# Redesigning a minibinder against a PadR regulator from Caldisericum exile

Target sequence: MGGIFDFCDKKKNFFVASVFGARQFITFYILHLVHEKPLYGEAISKKVTELLSNLWQPSPGFMYPILKRLESHGLIKGKWDYSEAHPRYIYEITEKGKAEYFKYKEVFETKLDELIQVLENVKKEVFNK

Starting binder, 81 residues: DSEVEALLNRGVKYSKEEMKIIFEAVEKKYEELKKSGKLTEDLELLYESLKDMYKYSKKYPFSDELEKWYIEGAKDLIYAN

The predicted pose of the binder on its target:
Amino acid sequence: MGGIFDFCDKKKNFFVASVFGARQFITFYILHLVHEKPLYGEAISKKVTELLSNLWQPSPGFMYPILKRLESHGLIKGKWDYSEAHPRYIYEITEKGKAEYFKYKEVFETKLDELIQVLENVKKEVFNK
Amino acid sequence: DSEVEALLNRGVKYSKEEMKIIFEAVEKKYEELKKSGKLTEDLELLYESLKDMYKYSKKYPFSDELEKWYIEGAKDLIYAN
Repeated sequence: MGGIFDFCDKKKNFFVASVFGARQFITFYILHLVHEKPLYGEAISKKVTELLSNLWQPSPGFMYPILKRLESHGLIKGKWDYSEAHPRYIYEITEKGKAEYFKYKEVFETKLDELIQVLENVKKEVFNK
Repeated sequence: DSEVEALLNRGVKYSKEEMKIIFEAVEKKYEELKKSGKLTEDLELLYESLKDMYKYSKKYPFSDELEKWYIEGAKDLIYAN
């Protein structure tokens, strides 16, 4: 059983496969958010935008495929929340989602450290910083 | 085409009939992408999400925030490649 966090660039060389793509990173971050507490989609989008230092606000065309893929793999589930005058669709993590989250969390920090090191190398080489 | 574009760019409160017109444009584009072989997995998932939200909107009105989000998603599909 392959996990949803399998990198879509597996066909590429090792360097590309070792660099976490924006989609896979955001997918993991969304799972982290929903692991912390149930959230509706607009709140998730706001938190992703804040993570990106407001440099980019992902559109629904980027966000919905991620959310739907997580849902179809059974990692999150959505339900309508009727507690307000205008119901919202709230996502919460499943037990399967928690297992996948912690599985990827164990290796994700190493991938991030590798990316950070590459970016620092570029900064040092190009800008002597 | 031009009617749908005007609706999408208005960006404010849509009647049930206007929502139907927008979703019909979503369906039309979906079928065009499918027939032309340009339907990616991401576009399929976007369409599924928009369809589920549209079905819900027939029973319960969207909040302003959810409506805006839905319309942005509809634009993403209608204007896809």

The target is a transcription regulator PadR N-terminal domain-containing protein. Its site combines a helical surface around Pro60, Gly61, Tyr64 and Pro65, a basic group formed by Arg23, Lys68 and Arg69, and a strand-and-loop region running from Trp80 to Arg88. The binder meets it with helices 3 and 4 and the loop between them.

Nothing here has been measured: structures and effects on binding alike are a model's predictions. Each design is built from, and compared with, the best one so far, called the parent.

1. The first design is E41K+E65L+W69F. Binder Glu41 and Glu65 form salt bridges with target Arg69 and Arg88, respectively, while binder Trp69 lies on the helical surface and hydrogen-bonds to target Tyr64. The design is inferior by the score and is set aside. No reliable pose emerges; removing both acids is a plausible cause, but the changes cannot be separated.

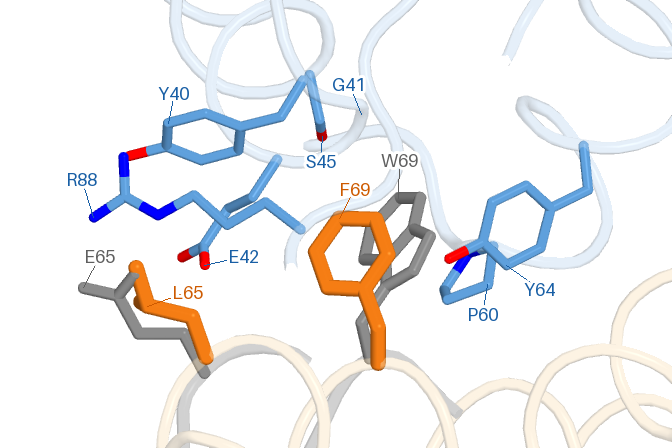
W69F and E65L near target Pro60, Tyr64 and Arg88, with old side chains gray, new ones orange and target residues blue. In every panel, a dashed line is a polar contact in that particular model; the text counts only contacts that most of the models share.

2. Y56E replaces a helix 3 tyrosine that rests against target Trp80, Tyr82 and Pro87. The predicted gain is large, and this design becomes the parent. Binder Glu56 still touches target Trp80 and Tyr82 and now hydrogen-bonds to the latter. Binder Met53 and Phe62 also reach target Trp80, although binder Pro61 leaves target His86. The slimmer hydrogen-bond acceptor probably lets its neighbours close around the indole.

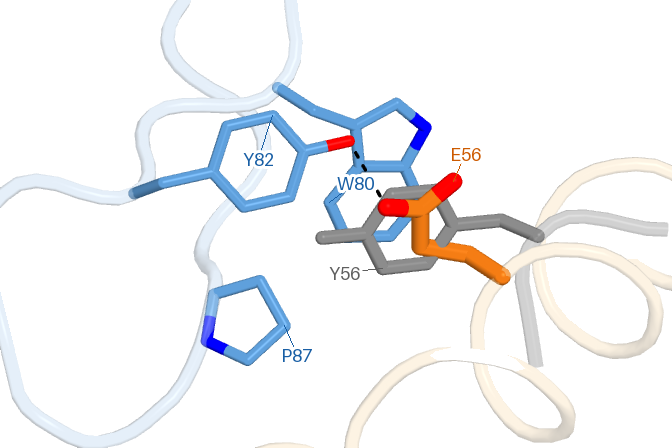
Y56E beside target Trp80, Tyr82 and Pro87.

3. L66T alters a helix 4 leucine in contact with target Trp80. The change is predicted to be neutral and is not kept. Threonine only grazes target Glu42 and Arg88, suggesting that the leucine's bulk is dispensable.

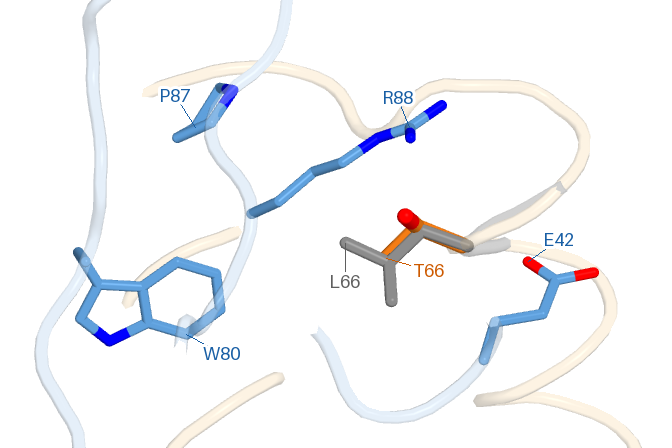
L66T with target Glu42, Trp80 and Arg88.

4. D42E lengthens a helix 3 acid that pairs with target Arg23 and Arg69 and touches Pro65. Predicted binding is essentially unchanged, so the parent stays. The glutamate retains target Pro65 and the bridge to Arg69, so engaging one arginine may suffice.

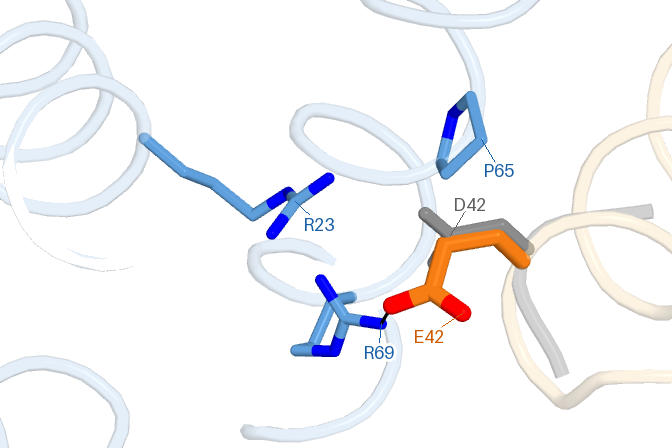
D42E among target Arg23, Pro65 and Arg69.

5. Next comes S49A+D52E+S63A+W69F. Binder Ser49, Asp52 and Ser63 meet target Tyr64, Lys68 and His86, respectively, and binder Trp69 covers target Ser45, Ser59, Pro60 and Met63. Superior by the score, the design becomes the parent. Binder Ala49 touches target Tyr64 and Lys68, the longer acid preserves the Lys68 salt bridge, and binder Ala63 makes little contact. The phenylalanine trades target Ser59 for Tyr64. Aromatic packing may help, though no single change can be credited.

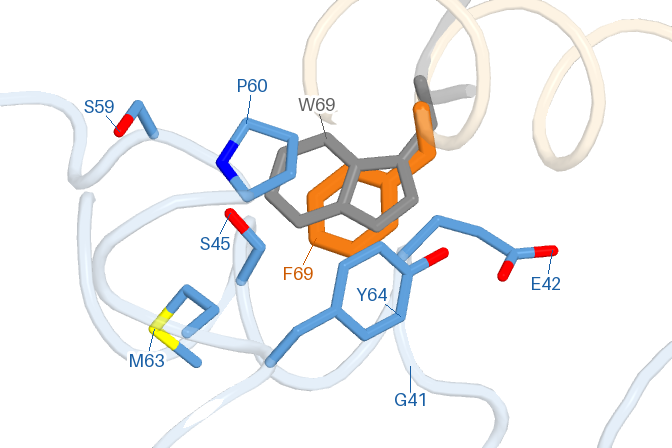
W69F against target Ser45, Pro60, Met63 and Tyr64.

6. In F62W+A63V+L66V+E72R, the outgoing Phe62 and Leu66 contact target Trp80, the alanine skims the target's His86 loop, and the glutamate touches target Pro60. The set is predicted to impair binding and is dropped. Binder Val63 reaches target His86, and the arginine hydrogen-bonds to the backbone of target Pro58. Binder positions 62 and 66, however, both lose target Trp80, which may outweigh those additions.

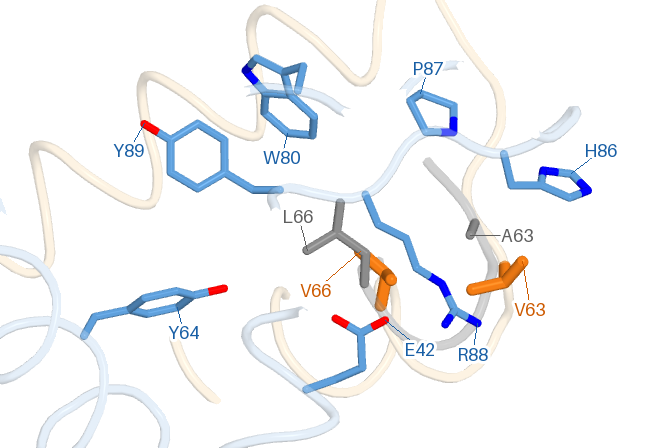
L66V and A63V near target Trp80, His86 and Arg88.

7. Y70F removes the hydroxyl from a helix 4 tyrosine that only brushes target Tyr64. The result is a predicted loss, so tyrosine stays. The new ring has no persistent target contact, and binder Phe62 loses target Trp80. The hydroxyl may support the interface indirectly.

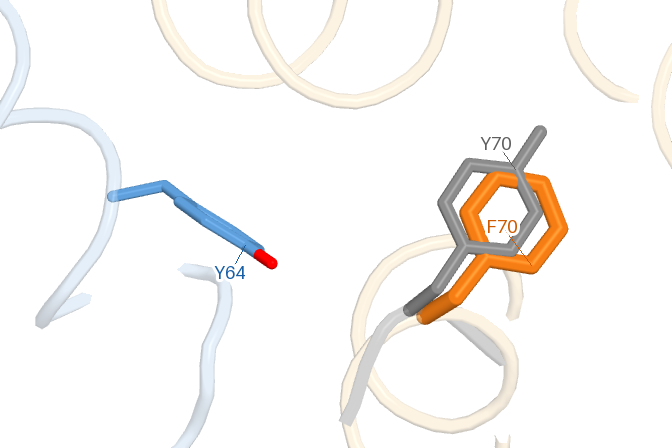
Y70F near target Tyr64.

8. M53L+L66A+F69L+D76R alters both helices. Binder Met53 and Phe69 touch target Tyr64, binder Leu66 touches target Trp80, and binder Asp76 hydrogen-bonds to target Ser59 and the Gly61 backbone. The design is predicted to be strongly deleterious and is discarded. It cannot be placed with confidence. One possible cause is that arginine cannot replace aspartate as a hydrogen-bond acceptor at the start of a target helix.

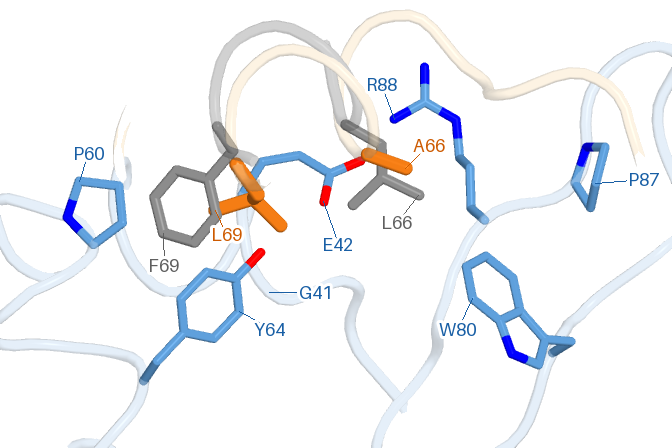
F69L and L66A, laid onto the parent's pose, near target Pro60, Tyr64 and Trp80.

9. L46F+P61E+A63Y+D76Y replaces a leucine lying on target Gly61 and Tyr64, two loop residues by target His86, and the aspartate bonded to target Ser59 and Gly61. A large predicted loss leaves the parent in place. No dependable pose is found, but the added rings might crowd the close approach to target Gly61.

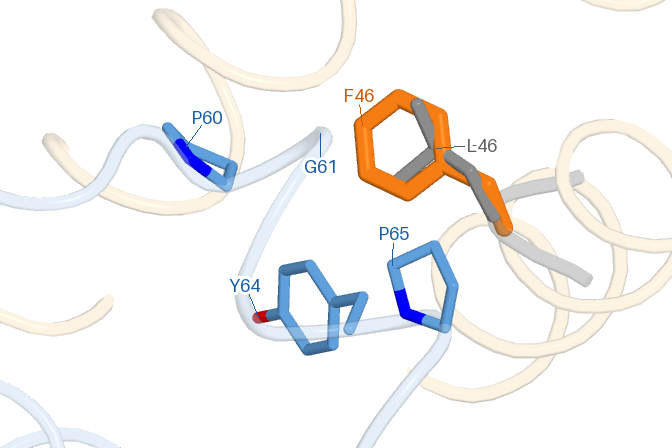
L46F beside target Gly61, Tyr64 and Pro65.

10. In D42A+E56D+F62L+F69Y, the original side chains engage, in order, the target's Arg23 and Arg69, its Tyr82, its Trp80 and its helical surface. The design is far inferior by the score and is not kept. Its placement is uncertain. Removing one acid and shortening another could break polar contacts at both ends of helix 3.

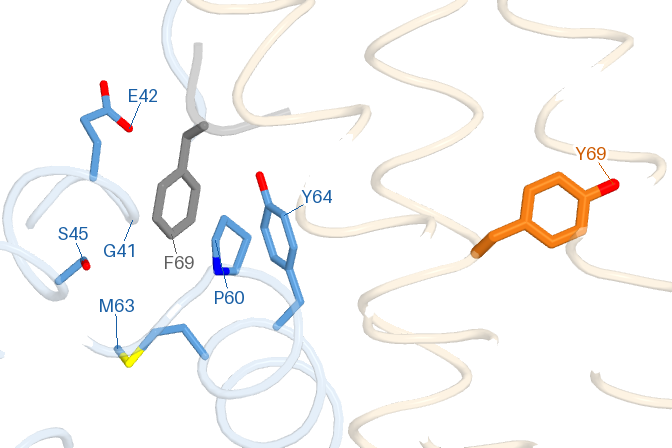
F69Y, laid onto the parent's pose, near target Ser45, Met63 and Tyr64.

11. M53H replaces a helix 3 methionine that leans on target Tyr64. It is predicted to improve binding and is carried forward. Histidine lies against target Trp80 and Tyr89, binder Ala63 gains a backbone-to-backbone hydrogen bond with target Pro87, and binder Leu66 reaches target Arg88. The flat, polar ring seems to suit this aromatic patch and may help seat the binder's loop.

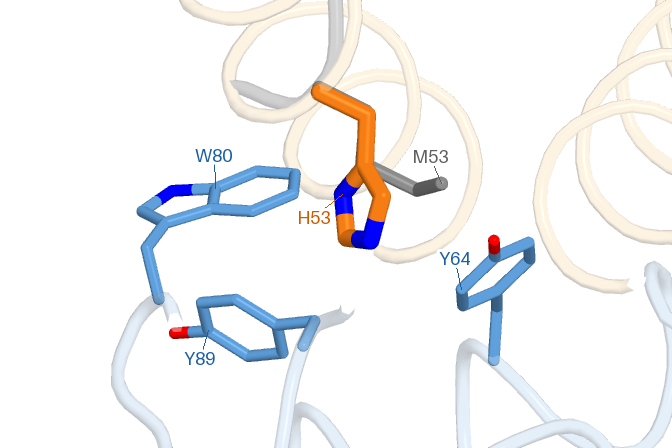
M53H among target Tyr64, Trp80 and Tyr89.

12. D42V substitutes valine for the aspartate bridging target Arg23 and Arg69. The predicted loss is large, and the parent stands. Valine retains only target Pro65, and the loop's backbone bond to target Pro87 disappears. Leaving both arginines without this polar partner is the likely cost.

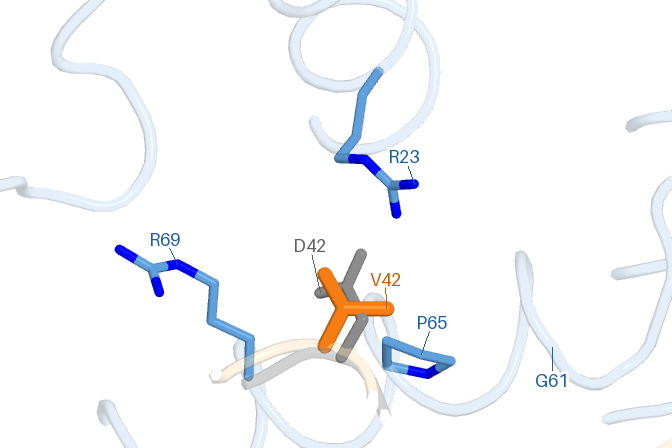
D42V with target Arg23, Pro65 and Arg69.

13. E52W+E56M+E65N+F69E replaces the glutamates that pair with target Lys68, Tyr82 and Arg88, along with the ring covering target Pro60, Met63 and Tyr64. Predicted to impair binding severely, it is set aside. There is no trustworthy pose to inspect, but lost polar pairs and a charge on a largely nonpolar patch could both contribute.

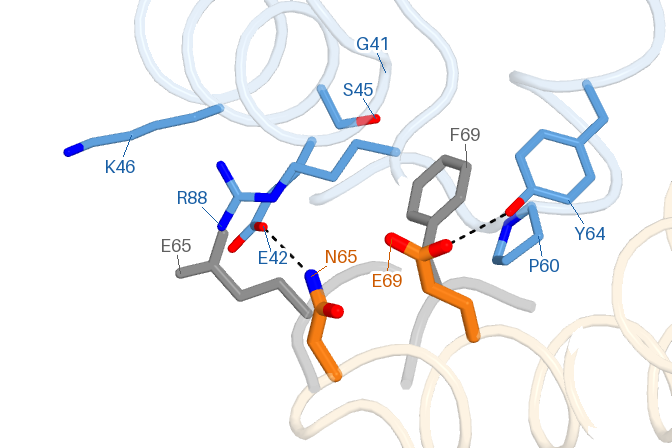
F69E and E65N near target Glu42, Tyr64 and Arg88.

14. E48F+A49I+E56T+E65I changes a glutamate that grazes target Lys68, an alanine against target Tyr64, and the partners of target Tyr82 and Arg88. The design is far inferior by the score, so the parent remains. Its pose is unresolved. Isoleucine may be too bulky at binder position 49, and the glutamates' bonds may be missed.

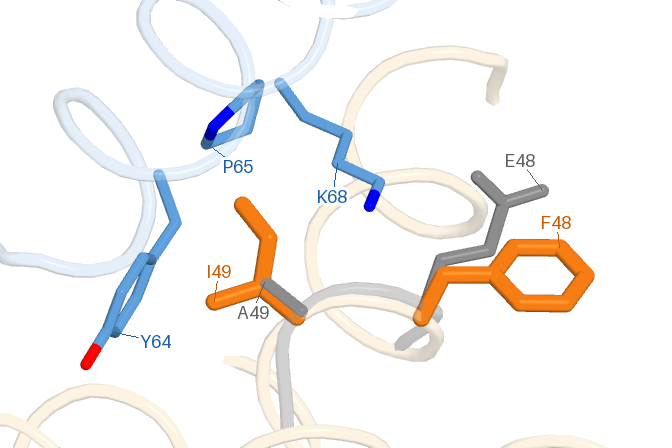
A49I and E48F, laid onto the parent's pose, by target Tyr64, Pro65 and Lys68.

15. L43Q+Y60H+F69W alters a leucine with no lasting target contact, a loop tyrosine on target Tyr82 and Pro87, and the ring on the helical surface. The combination is predicted to be deleterious and is dropped. Tryptophan hydrogen-bonds to target Tyr64, but histidine loses target Tyr82, and the backbone bond to target Pro87 goes. A less well seated loop may contribute.

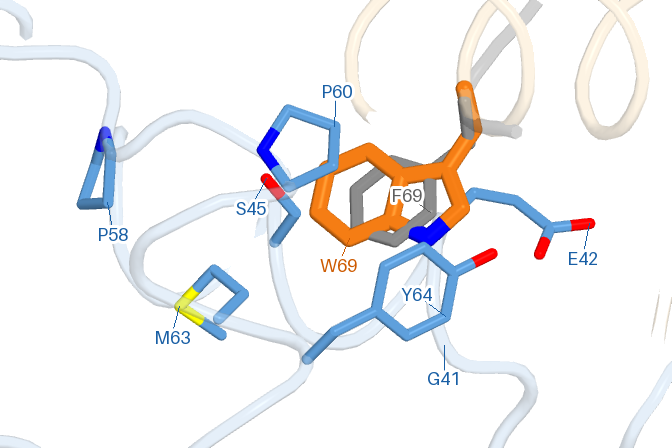
F69W against target Ser45, Pro60 and Tyr64.

16. H53R+F69W+I71A replaces the histidine on target Trp80 and Tyr89, the same helix 4 ring, and an isoleucine without stable target contacts. A predicted loss follows, and the parent is retained. Arginine hydrogen-bonds to target Tyr64 and Tyr91, and tryptophan to Tyr64, yet binder Ala63 and Leu66 lose contacts in the target's Pro87–Arg88 segment. The larger side chains may prop that edge open.

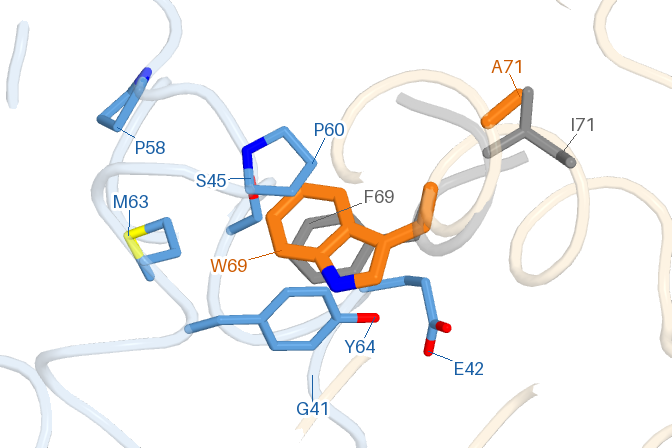
F69W and I71A with target Glu42, Pro60 and Tyr64.

17. Y60N shrinks the loop tyrosine that touches target Tyr82 and Pro87. It is predicted to be neutral and is not adopted. Asparagine keeps only target Pro87, and binder Ala63 loses its backbone bond. Neither ring nor bond appears essential, so their loss alone is unlikely to explain design 15.

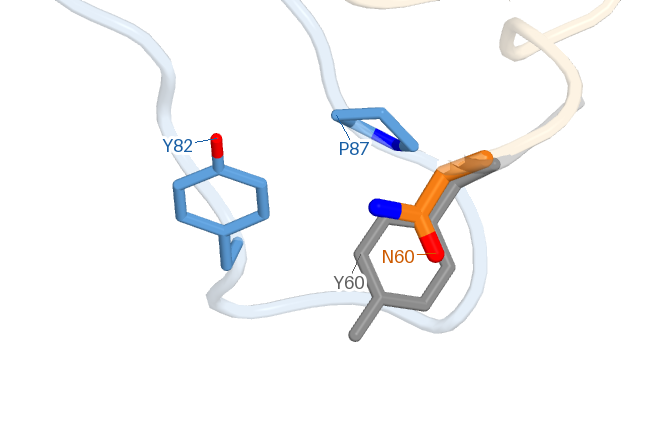
Y60N beside target Tyr82 and Pro87.

18. D42Q+F62L+L66T changes the aspartate paired with target Arg23 and Arg69 and two residues on target Trp80. The set is predicted to be beneficial and becomes the parent. Glutamine lies against target Arg23 and Pro65 without a salt bridge, while binder Leu62 and Thr66 both hold target Trp80. Binder Glu52 gains a hydrogen bond to target Tyr89, and binder Ala63 reaches target His86. Smaller side chains may allow a closer fit, although L66T alone is neutral in design 3.

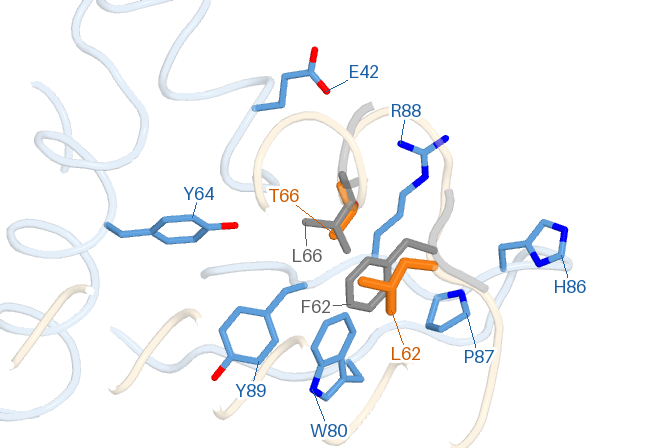
L66T and F62L near target Trp80, Arg88 and Tyr89.

19. H53M restores methionine where histidine now touches target Tyr64, Trp80 and Tyr89. The reversal is inferior by the score, so histidine stays. Methionine touches the same residues, and binder Leu50 adds target Tyr64, so the contacts do not explain the loss. Together with design 11, it suggests a preference for histidine's shape or polarity.

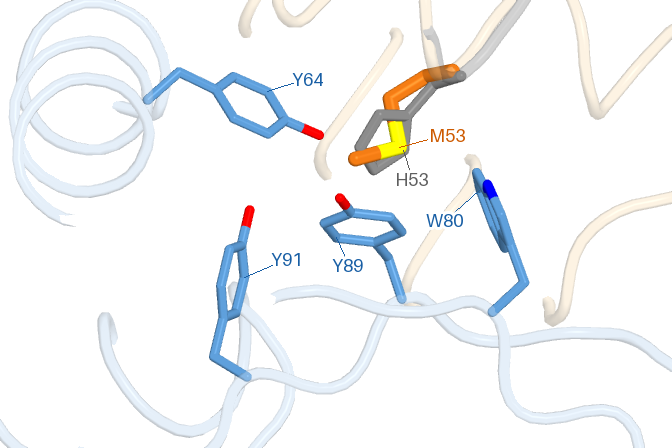
H53M among target Tyr64, Trp80, Tyr89 and Tyr91.

Design 18 is the best overall, far superior to the start by the score and with a confidently predicted interface. It carries D42Q+S49A+D52E+M53H+Y56E+F62L+S63A+L66T+W69F.

Final sequence: DSEVEALLNRGVKYSKEEMKIIFEAVEKKYEELKKSGKLTEQLELLYEALKEHYKESKKYPLADETEKFYIEGAKDLIYAN

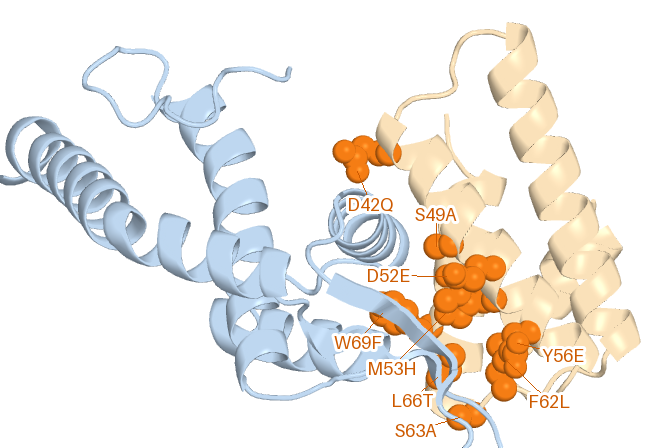
The final complex, with the target pale blue, the binder pale orange and side chains that differ from the start as orange spheres.

The predictions favor a binder that fits closely around target Trp80, Tyr82 and Tyr89. The clearest evidence supports glutamate at binder position 56 and histidine at 53, each beneficial alone. Position 42 appears to need a polar side chain that reaches a target arginine, though it need not be charged. Binder Ala49, Glu52, Leu62, Ala63, Thr66 and Phe69 are favored within combinations, with the phenylalanine spanning the helical surface. Binder Leu46, Glu65 and Asp76 retain their starting contacts, though none is tested alone.

The predictions argue against valine at binder position 42 and against removing the hydroxyl of binder Tyr70. More tentatively, they disfavor nonaromatic residues at 69, bulky replacements at 46, 49 and 76, and stripping away several interface acids at once.